# Shaping a minibinder for ribosomal protein L22

The target is the 50S ribosomal protein L22 from Candidatus Nasuia deltocephalinicola, and the starting design is a 65-residue minibinder.

Target sequence: MFFYYSFKNINVSLKKIKNFSYIILKFSNYLFEILFYLNFYFNKSSFILKKIFFYVLNDLKNKKKFFLNYYIDSLIFSKGNLYKRFNYRAKGKTDIILKKFCNIFLIIKI

Starting design: DDDEDEEEVEEELEEELEGESEELRELFKIGAKIGYKLGRKKGMSKEEIKINVRNFRKEILKQLN

Modelled complex:
């Protein structure tokens, strides 16, 4: 049985959260165990993933009572919005600061 | 020394699980092992690790109710 979740326009770069998720998924693919691993990281990617997984856990609790066997079947990242911020410097030079966003798609198997 | 501290932390945290279902007890025991190893790797004291694991257990149990 599969459950699908979509999280759009998360303010984190695709590269950072994708690389972090691969490290975490090497430890375990079970949602419960991953939550314990995430609790000991204090970077932006860990806080985002923890929020997403707690949302999923709460939603699954309302649907099924087999919550202890939730398996992450797929965790997919795609590029989201890109915002430019201009930083003006002397002699007409302009720095461009990019704010990167990410879309996250998650499939849970029971 | 560190192995003894790990055992002490795990035993203390396991005693706090009395009354929980066997399935939850096993998962939280795994969580205590994960919490100790990663917490020590991050420079946390054994007391800081215990507090962190207890707080996280409460958060998880809150979601399961």
């Amino acid at each position: 049985m599969f459950f699908y979740y979509s999280f759009k326009n998360i303010n984190v770069s695709l590269k950072k959260i994708k690389n972090f998720s691969y490290i975490i998924l090497k430890f375990s693919n079970y949602l419960f165990e991953i939550l314990f691993y995430l609790n000991f990281y204090f970077n932006k990617s860990s806080f985002i993933l923890k929020k997403i997984f707690f949302y999923v856990l709460n939603d699954l609790k309302n649907k099924k009572k087999f919550f202890l066997n939730y398996y992450i079947d797929s965790l997919i990242f795609s590029k989201g919005n890109l915002y430019k911020r201009f930083n003006y410097r002397a002699k007409g030079k302009t720095d461009i600061i990019l704010k990167k966003f990410c879309n996250i798609f998650l499939i849970i198997k029971i | 020394d560190d192995d003894e501290d790990e055992e002490e932390v795990e035993e203390e945290l396991e005693e706090e699980l009395e009354g929980e279902s066997e399935e939850l007890r096993e998962l939280f025991k795994i969580g205590a092992k994960i919490g100790y190893k990663l917490g020590r790797k991050k420079g946390m004291s054994k007391e800081e690790i215990k507090i962190n694991v207890r707080n996280f257990r409460k958060e998880i149990l809150k979601q399961l109710n």

The binder lays its second and third helices against a mostly helical, strongly aromatic face of the target. From helix 2, Leu27, Phe28, Ile34 and Leu38 cover the target's Phe32, Phe36, Tyr37 and Phe40. From helix 3, Phe56 and Ile60 lie against the target's Phe36 and Phe54, while Asn52 hydrogen bonds to the target's Asn39.

Every structure and binding effect here comes from a computer model, not from an experiment. Each mutant is made from the running best and compared with it.

## Gly35Ile, Phe56Asp and Ile60Glu

This triple mutant scores below the starting design, which stays the running best. The model cannot place it on the target with confidence. Two hydrophobic binder residues that lay against the target's Phe36 and Phe54 become acids, and burying charge there would probably be costly. The added bulk at binder position 35 may also contribute.

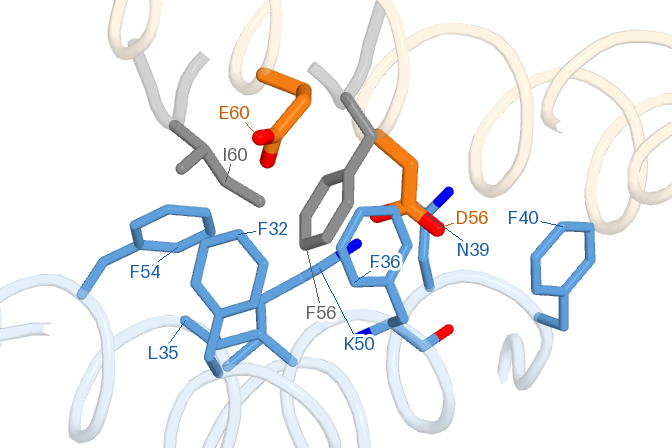
Phe56Asp and Ile60Glu, with the mutant laid onto the earlier pose near the target's Phe36 and Phe54; old side chains are gray, new ones orange and target residues blue. Only one of the repeated predictions is pictured each time, with dashes for its possible hydrogen bonds; a bond that most other predictions lack is treated as absent in the text.

## Gln63Val

The mutant is predicted to bind far more tightly and becomes the running best. In helix 3, glutamine touched the target's Phe54 and made a backbone hydrogen bond to its Lys61. Valine keeps both and adds the target's Leu57, so a compact nonpolar side chain seems to suit this greasy patch better than an amide. The binder's Leu27 also shifts from the target's Leu68 to Phe36.

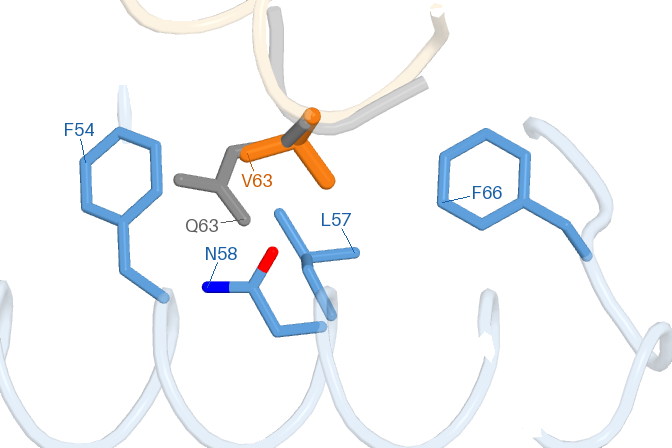
Gln63Val with the target's Phe54, Leu57, Asn58 and Phe66.

## Glu23Ser and Leu64Tyr

This pair scores below the running best and is dropped. In helix 2, the short serine nearly loses the contact that glutamate had with the target's Leu68. At the end of helix 3, tyrosine keeps leucine's contact with the target's Phe66 and also reaches Phe32. The wider reach brings no net benefit, though either mutation could be responsible.

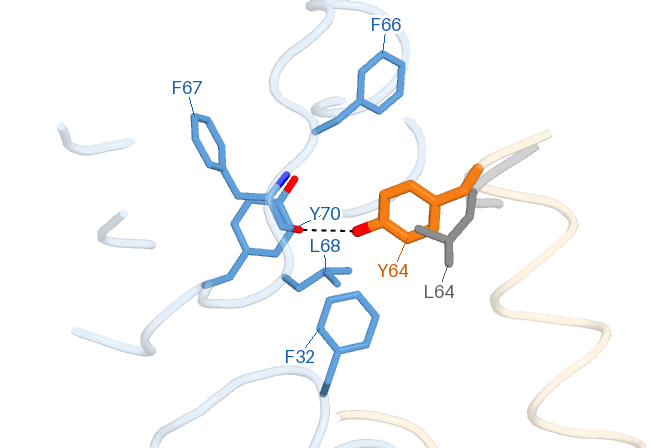
Leu64Tyr with the target's Phe32, Phe66 and Leu68.

## Gly35Ser

Predicted binding is about the same, so glycine stays. This helix 2 position only grazed the target's Phe40, and serine now rests against the ring. There appears to be room for a small side chain, but little reward for adding one.

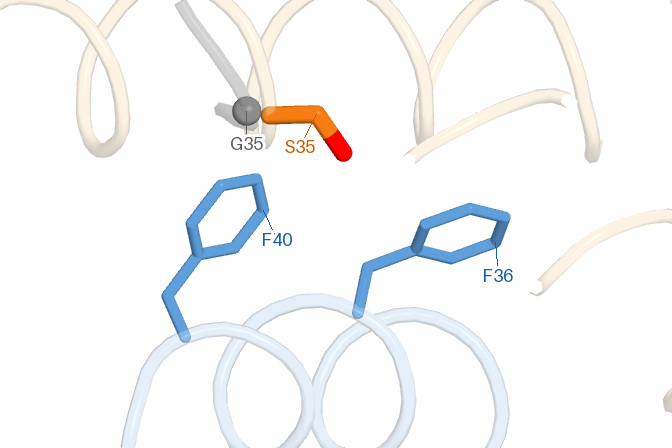
Gly35Ser with the target's Phe36 and Phe40.

## Leu27Tyr and Asn65Met

Together, these mutations score far below the running best and are discarded. No reliable binding arrangement emerges. The binder's Leu27 had sat against the target's Phe32 and Phe36, and its terminal Asn65 had made a backbone hydrogen bond to the target's Lys61. Tyrosine may be too bulky beside the two rings, but the mutations are not tested separately.

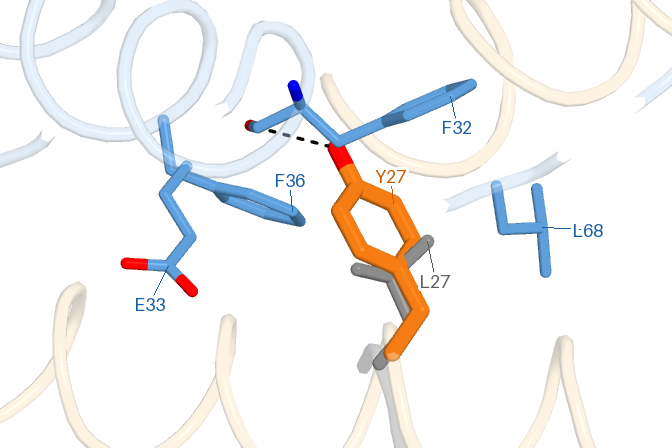
Leu27Tyr with the target's Phe32, Glu33, Phe36 and Leu68.

## Lys42Tyr

The mutant is predicted to bind more weakly, and lysine is kept. From the end of helix 2, lysine lay against the target's Phe40 and Tyr41, whereas tyrosine hardly reaches either. Lysine's flexible hydrocarbon stem can probably follow these rings in a way that a rigid aromatic side chain cannot.

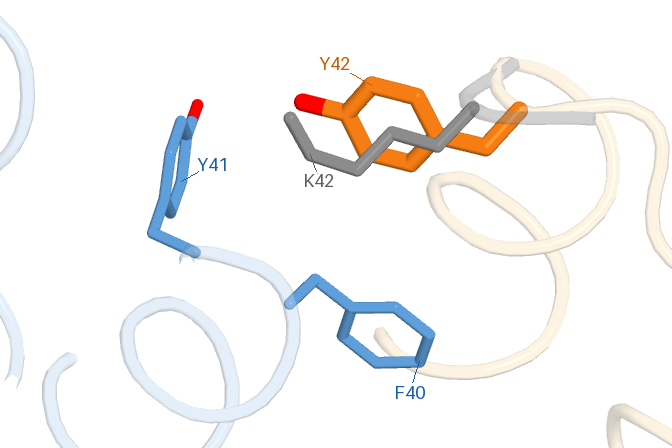
Lys42Tyr with the target's Phe40 and Tyr41.

## Asn65Phe

Phenylalanine at the binder's last position scores below the running best and is not kept. The backbone hydrogen bond to the target's Lys61 disappears, leaving only a glancing contact. The ring finds no substantial packing in exchange, which may explain the drop.

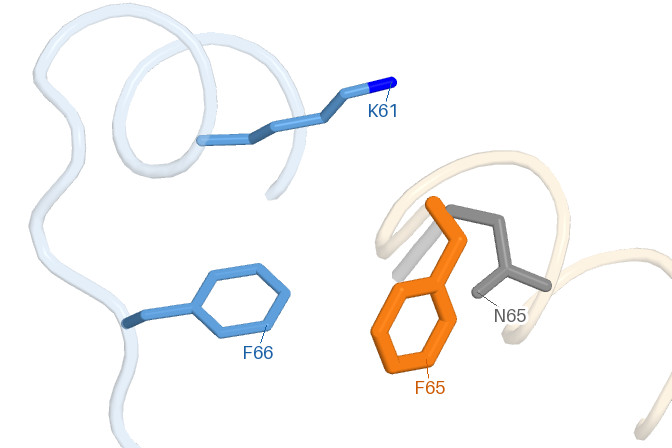
Asn65Phe with the target's Lys61 and Phe66.

## Leu24Trp

Predicted binding is far weaker, so leucine stays. It only brushed the target's Leu68 from early in helix 2, while tryptophan presses on the target's Phe66. The binder gains some contacts, including a salt bridge from Glu59 to the target's Lys50. However, its Leu27, Val63 and Asn65 lose their links to the target's Phe36, Leu57 and Lys61, respectively. The large ring seems to unsettle this end of the interface.

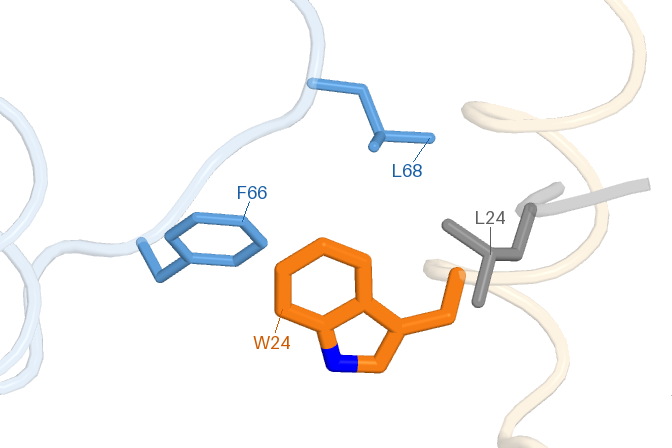
Leu24Trp with the target's Phe66 and Leu68.

## Leu38Val

This mutant scores level with the running best, which is unchanged. Valine in helix 2 touches the target's Tyr37 and Phe40 just as leucine did, suggesting that these rings accept nonpolar partners of different lengths.

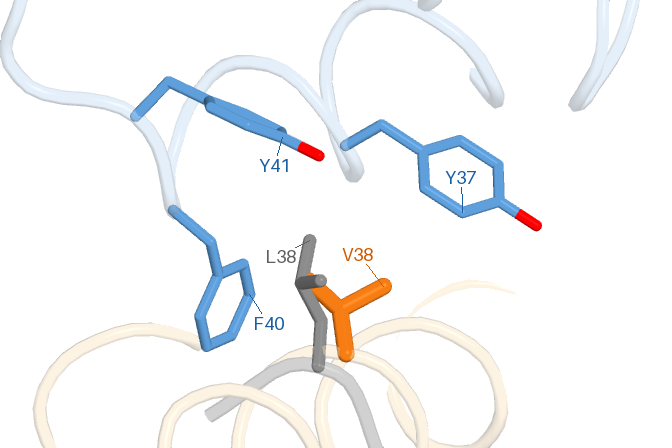
Leu38Val with the target's Tyr37, Phe40 and Tyr41.

## Asn52Lys and Phe56Met

The pair is predicted to bind more tightly and becomes the running best. Both positions are in helix 3. Asparagine hydrogen bonded to the target's Asn39 and touched Phe40. Lysine makes hydrogen bonds with that Asn39, including one to its backbone, and extends across Phe40 to the target's Phe42.

Methionine keeps phenylalanine's partners on the target, Leu35, Phe36, Asn39 and Phe54, and the binder's Arg57 now meets Phe36 too. Lysine's reach and methionine's flexibility could each help, and the credit cannot be divided.

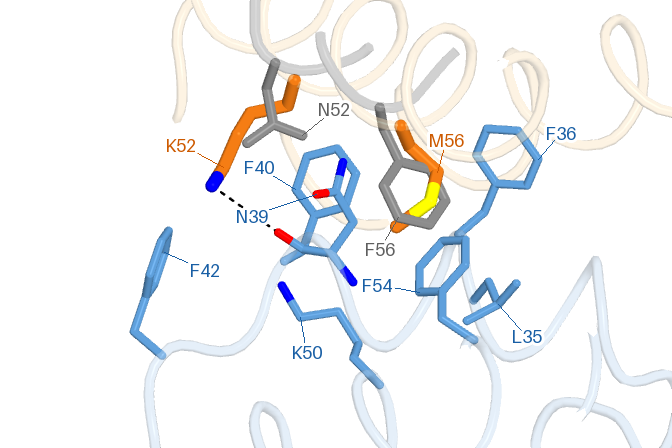
Phe56Met and Asn52Lys with the target's Phe36, Asn39, Phe40, Phe42 and Phe54.

## Arg57Tyr

The score falls far below the running best, so arginine remains. From helix 3 it rested on the target's Phe36, which tyrosine scarcely touches. The binder's Phe28 also loses that ring, although Leu27 gains it, and Asn65 loses its hydrogen bond to the target's Lys61. Arginine's long, flexible side chain may help seat the binder around Phe36.

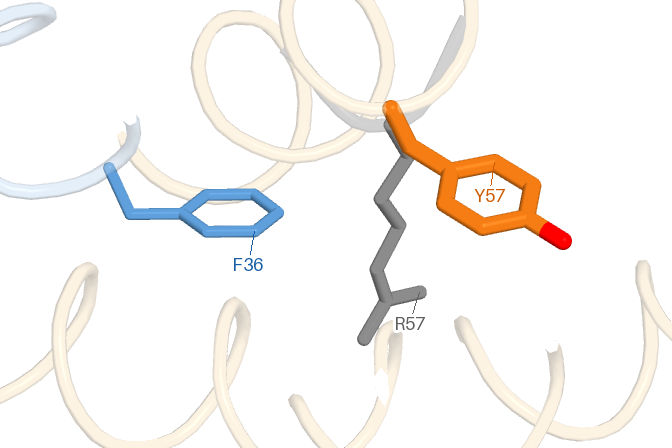
Arg57Tyr with the target's Phe36.

## Asp1Ser, Leu38Met and Met56Leu

This mutant scores above the running best and replaces it, carrying all three mutations forward. Binder position 1 has no lasting contact with the target in either form. Met38 keeps leucine's contacts with the target's Tyr37, Phe40 and Tyr41, and Leu56 keeps all of methionine's partners.

Elsewhere, the binder's Glu59 gains a salt bridge to the target's Lys50, and its Lys42 loses the target's Tyr41. A subtly better nonpolar fit is plausible, but the contacts do not single out a cause.

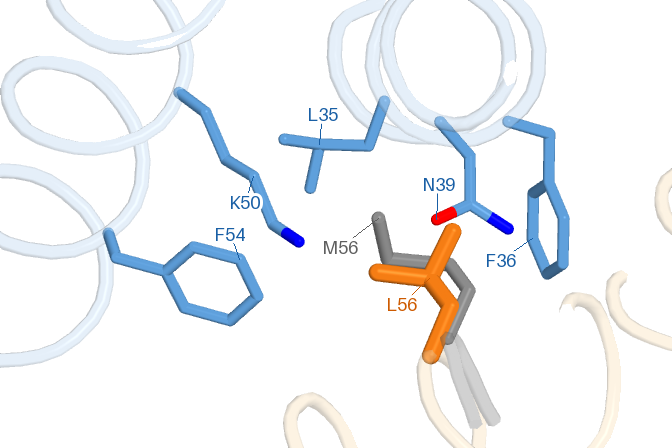
Met56Leu with the target's Leu35, Phe36, Asn39, Lys50 and Phe54.

## Arg40Lys and Val63Ile

Predicted binding is essentially unchanged, and neither mutation is adopted. Binder position 40, in helix 2, stays out of steady contact. Ile63 keeps valine's partners and adds packing against the target's Lys61 and Phe66, while the binder's Ile60 loses the target's Phe54. The extra carbon may simply redistribute the packing.

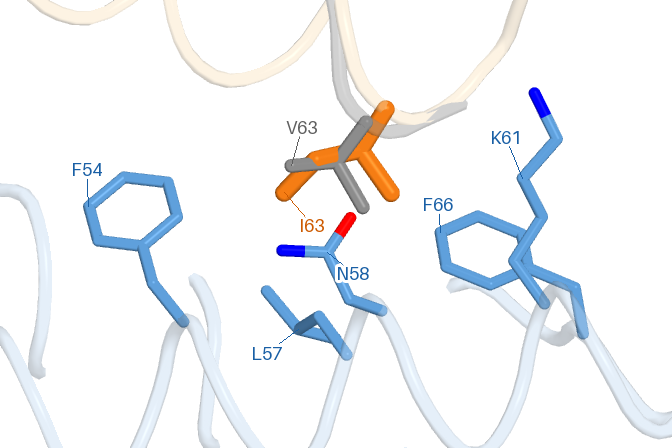
Val63Ile with the target's Phe54, Leu57, Asn58, Lys61 and Phe66.

## Gly39Phe

The mutant is predicted to bind much more weakly, so glycine stays. Glycine in helix 2 barely met the target's Phe40, and the new ring contacts both that residue and the target's Asn39. But the binder's Met44 loses Phe40, its Met38 loses the target's Tyr41, and its Lys52 loses the hydrogen bond to the backbone of Asn39. Glycine probably leaves space that these neighbors need.

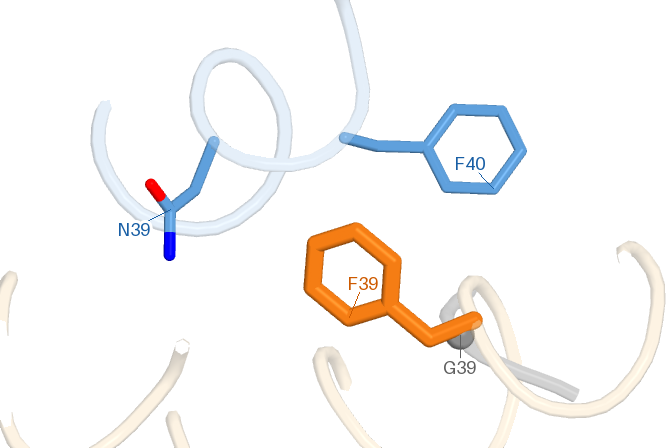
Gly39Phe with the target's Asn39 and Phe40.

## Leu24Phe, Leu56Tyr and Leu64Val

Replacing these three leucines gives a score far below the running best, and the mutant is dropped. The binder's Phe24 and Val64 still touch the target's Leu68 and Phe66, respectively. Tyr56, however, loses the target's Phe54, and the binder's Lys52 loses a hydrogen bond to the target's Asn39 and its contact with Phe42. Phenylalanine at 56 did reach Phe54, so tyrosine's hydroxyl may be the misfit, though the other mutations could matter too.

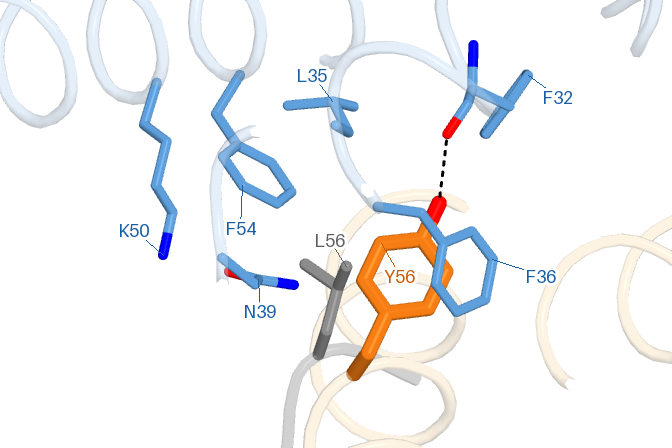
Leu56Tyr with the target's Leu35, Phe36, Asn39 and Phe54.

## Gly35Ser, Lys52Arg and Val63Ile

The combination scores about even with the running best and is not kept. The binder's Ser35 again meets the target's Phe40, and Ile63 adds packing on the target's Lys61. Arg52 still spans the target's Phe40 and Phe42, though it loses the hydrogen bond to the backbone of Asn39. In this company, arginine seems a workable substitute for lysine.

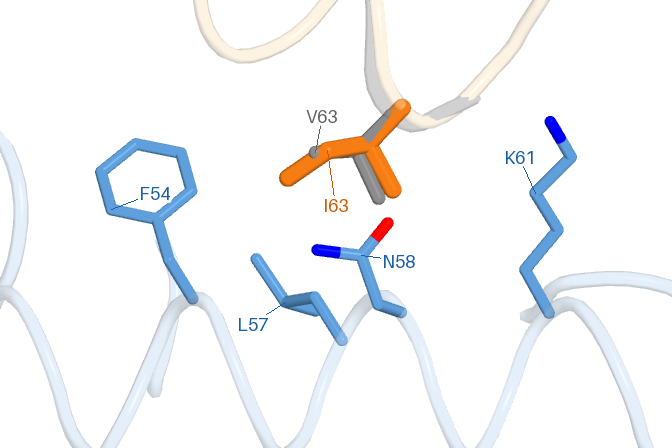
Val63Ile with the target's Phe54, Leu57, Asn58 and Lys61.

## Gly31Val, Met44Ile and Lys52Asn

This mutant is predicted to bind far more weakly and is discarded. In the binder's loop, Ile44 keeps methionine's contact with the target's Phe40. Asn52 also touches that ring but loses the target's Asn39 and Phe42.

In helix 2, Val31 loses glycine's faint contact with the target's Phe36, and the binder's Leu24, Phe28 and Ile30 each lose a partner. Valine may shift the helix, but its effect cannot be separated from the others.

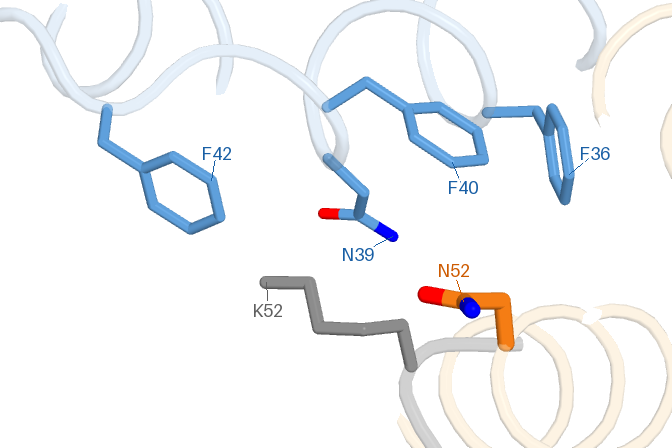
Lys52Asn with the target's Phe36, Asn39, Phe40 and Phe42.

## Met38Tyr, Gly39Val and Ile60Val

The three mutations score well below the running best, and none is retained. The binder's Tyr38 loses the target's Tyr37, and the shorter Val60 keeps the target's Phe54 but loses Phe32 and Phe36. Val39 presses on the target's Phe40, and, as with Gly39Phe, the binder's Lys52 loses its hydrogen bond to the backbone of the target's Asn39. Crowding in helix 2 and thinner packing from helix 3 may both contribute.

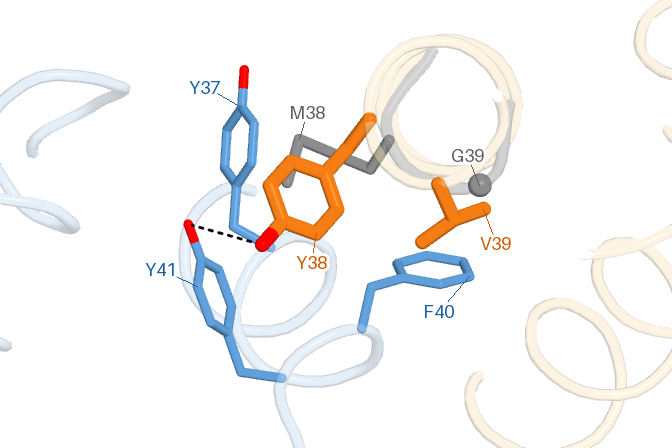
Met38Tyr and Gly39Val with the target's Tyr37, Phe40 and Tyr41.

## Lys37Gly

Predicted binding holds steady, and lysine stays. This helix 2 side chain only skimmed the target's Tyr37, and glycine makes no lasting contact. The position apparently contributes little to the interface.

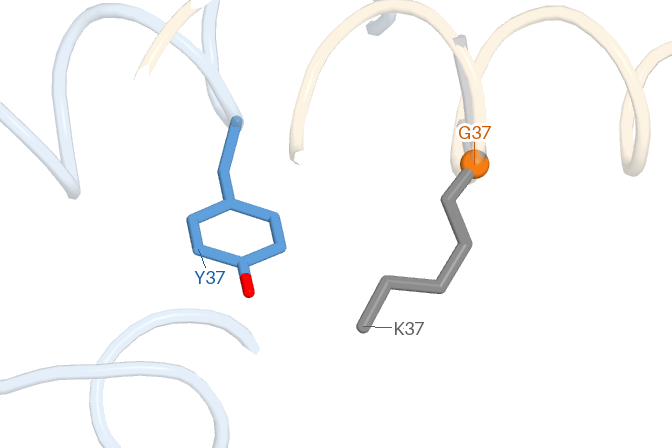
Lys37Gly with the target's Tyr37.

## The final design

The best design overall comes from the Asp1Ser, Leu38Met and Met56Leu step. Relative to the start, it carries Asp1Ser, Leu38Met, Asn52Lys, Phe56Leu and Gln63Val. It is predicted to bind far more tightly, and its interface is modelled with confidence.

Final design: SDDEDEEEVEEELEEELEGESEELRELFKIGAKIGYKMGRKKGMSKEEIKIKVRNLRKEILKVLN

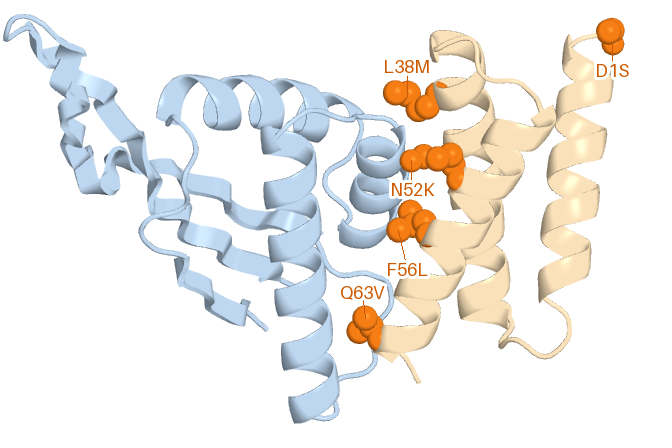
The final complex, with the target pale blue, the binder pale orange and side chains that differ from the start as orange spheres.

## What this target wants from a binder

The predictions favor medium-sized nonpolar side chains against the target's aromatic rings. The clearest case is valine at binder position 63, against the target's Phe54 and Leu57, where isoleucine also seems acceptable. The binder's Leu56 and Ile60 bridge the target's Phe36 and Phe54. From helix 2, Leu27, Phe28, Ile34 and Met38 cover the target's Phe32, Phe36, Tyr37 and Phe40, and position 38 also accepts leucine or valine.

Around this core, the predictions favor long, flexible, charged side chains. The binder's Lys52 combines packing with hydrogen bonds to the target's Asn39, while Lys42 and Arg57 lie against the target's Phe40 and Phe36. The binder's Glu59 pairs with the target's Lys50, and its Asn65 holds a backbone hydrogen bond to the target's Lys61.

The main thing to avoid is answering this aromatic surface with more rings. Introduced alone, an aromatic residue at binder position 24, 39, 42, 57 or 65 weakens predicted binding. Position 39 is best left as glycine, while 35 tolerates serine. Acids at 56 and 60, and valine at 31 or 60, also look risky, although they appear only alongside other mutations.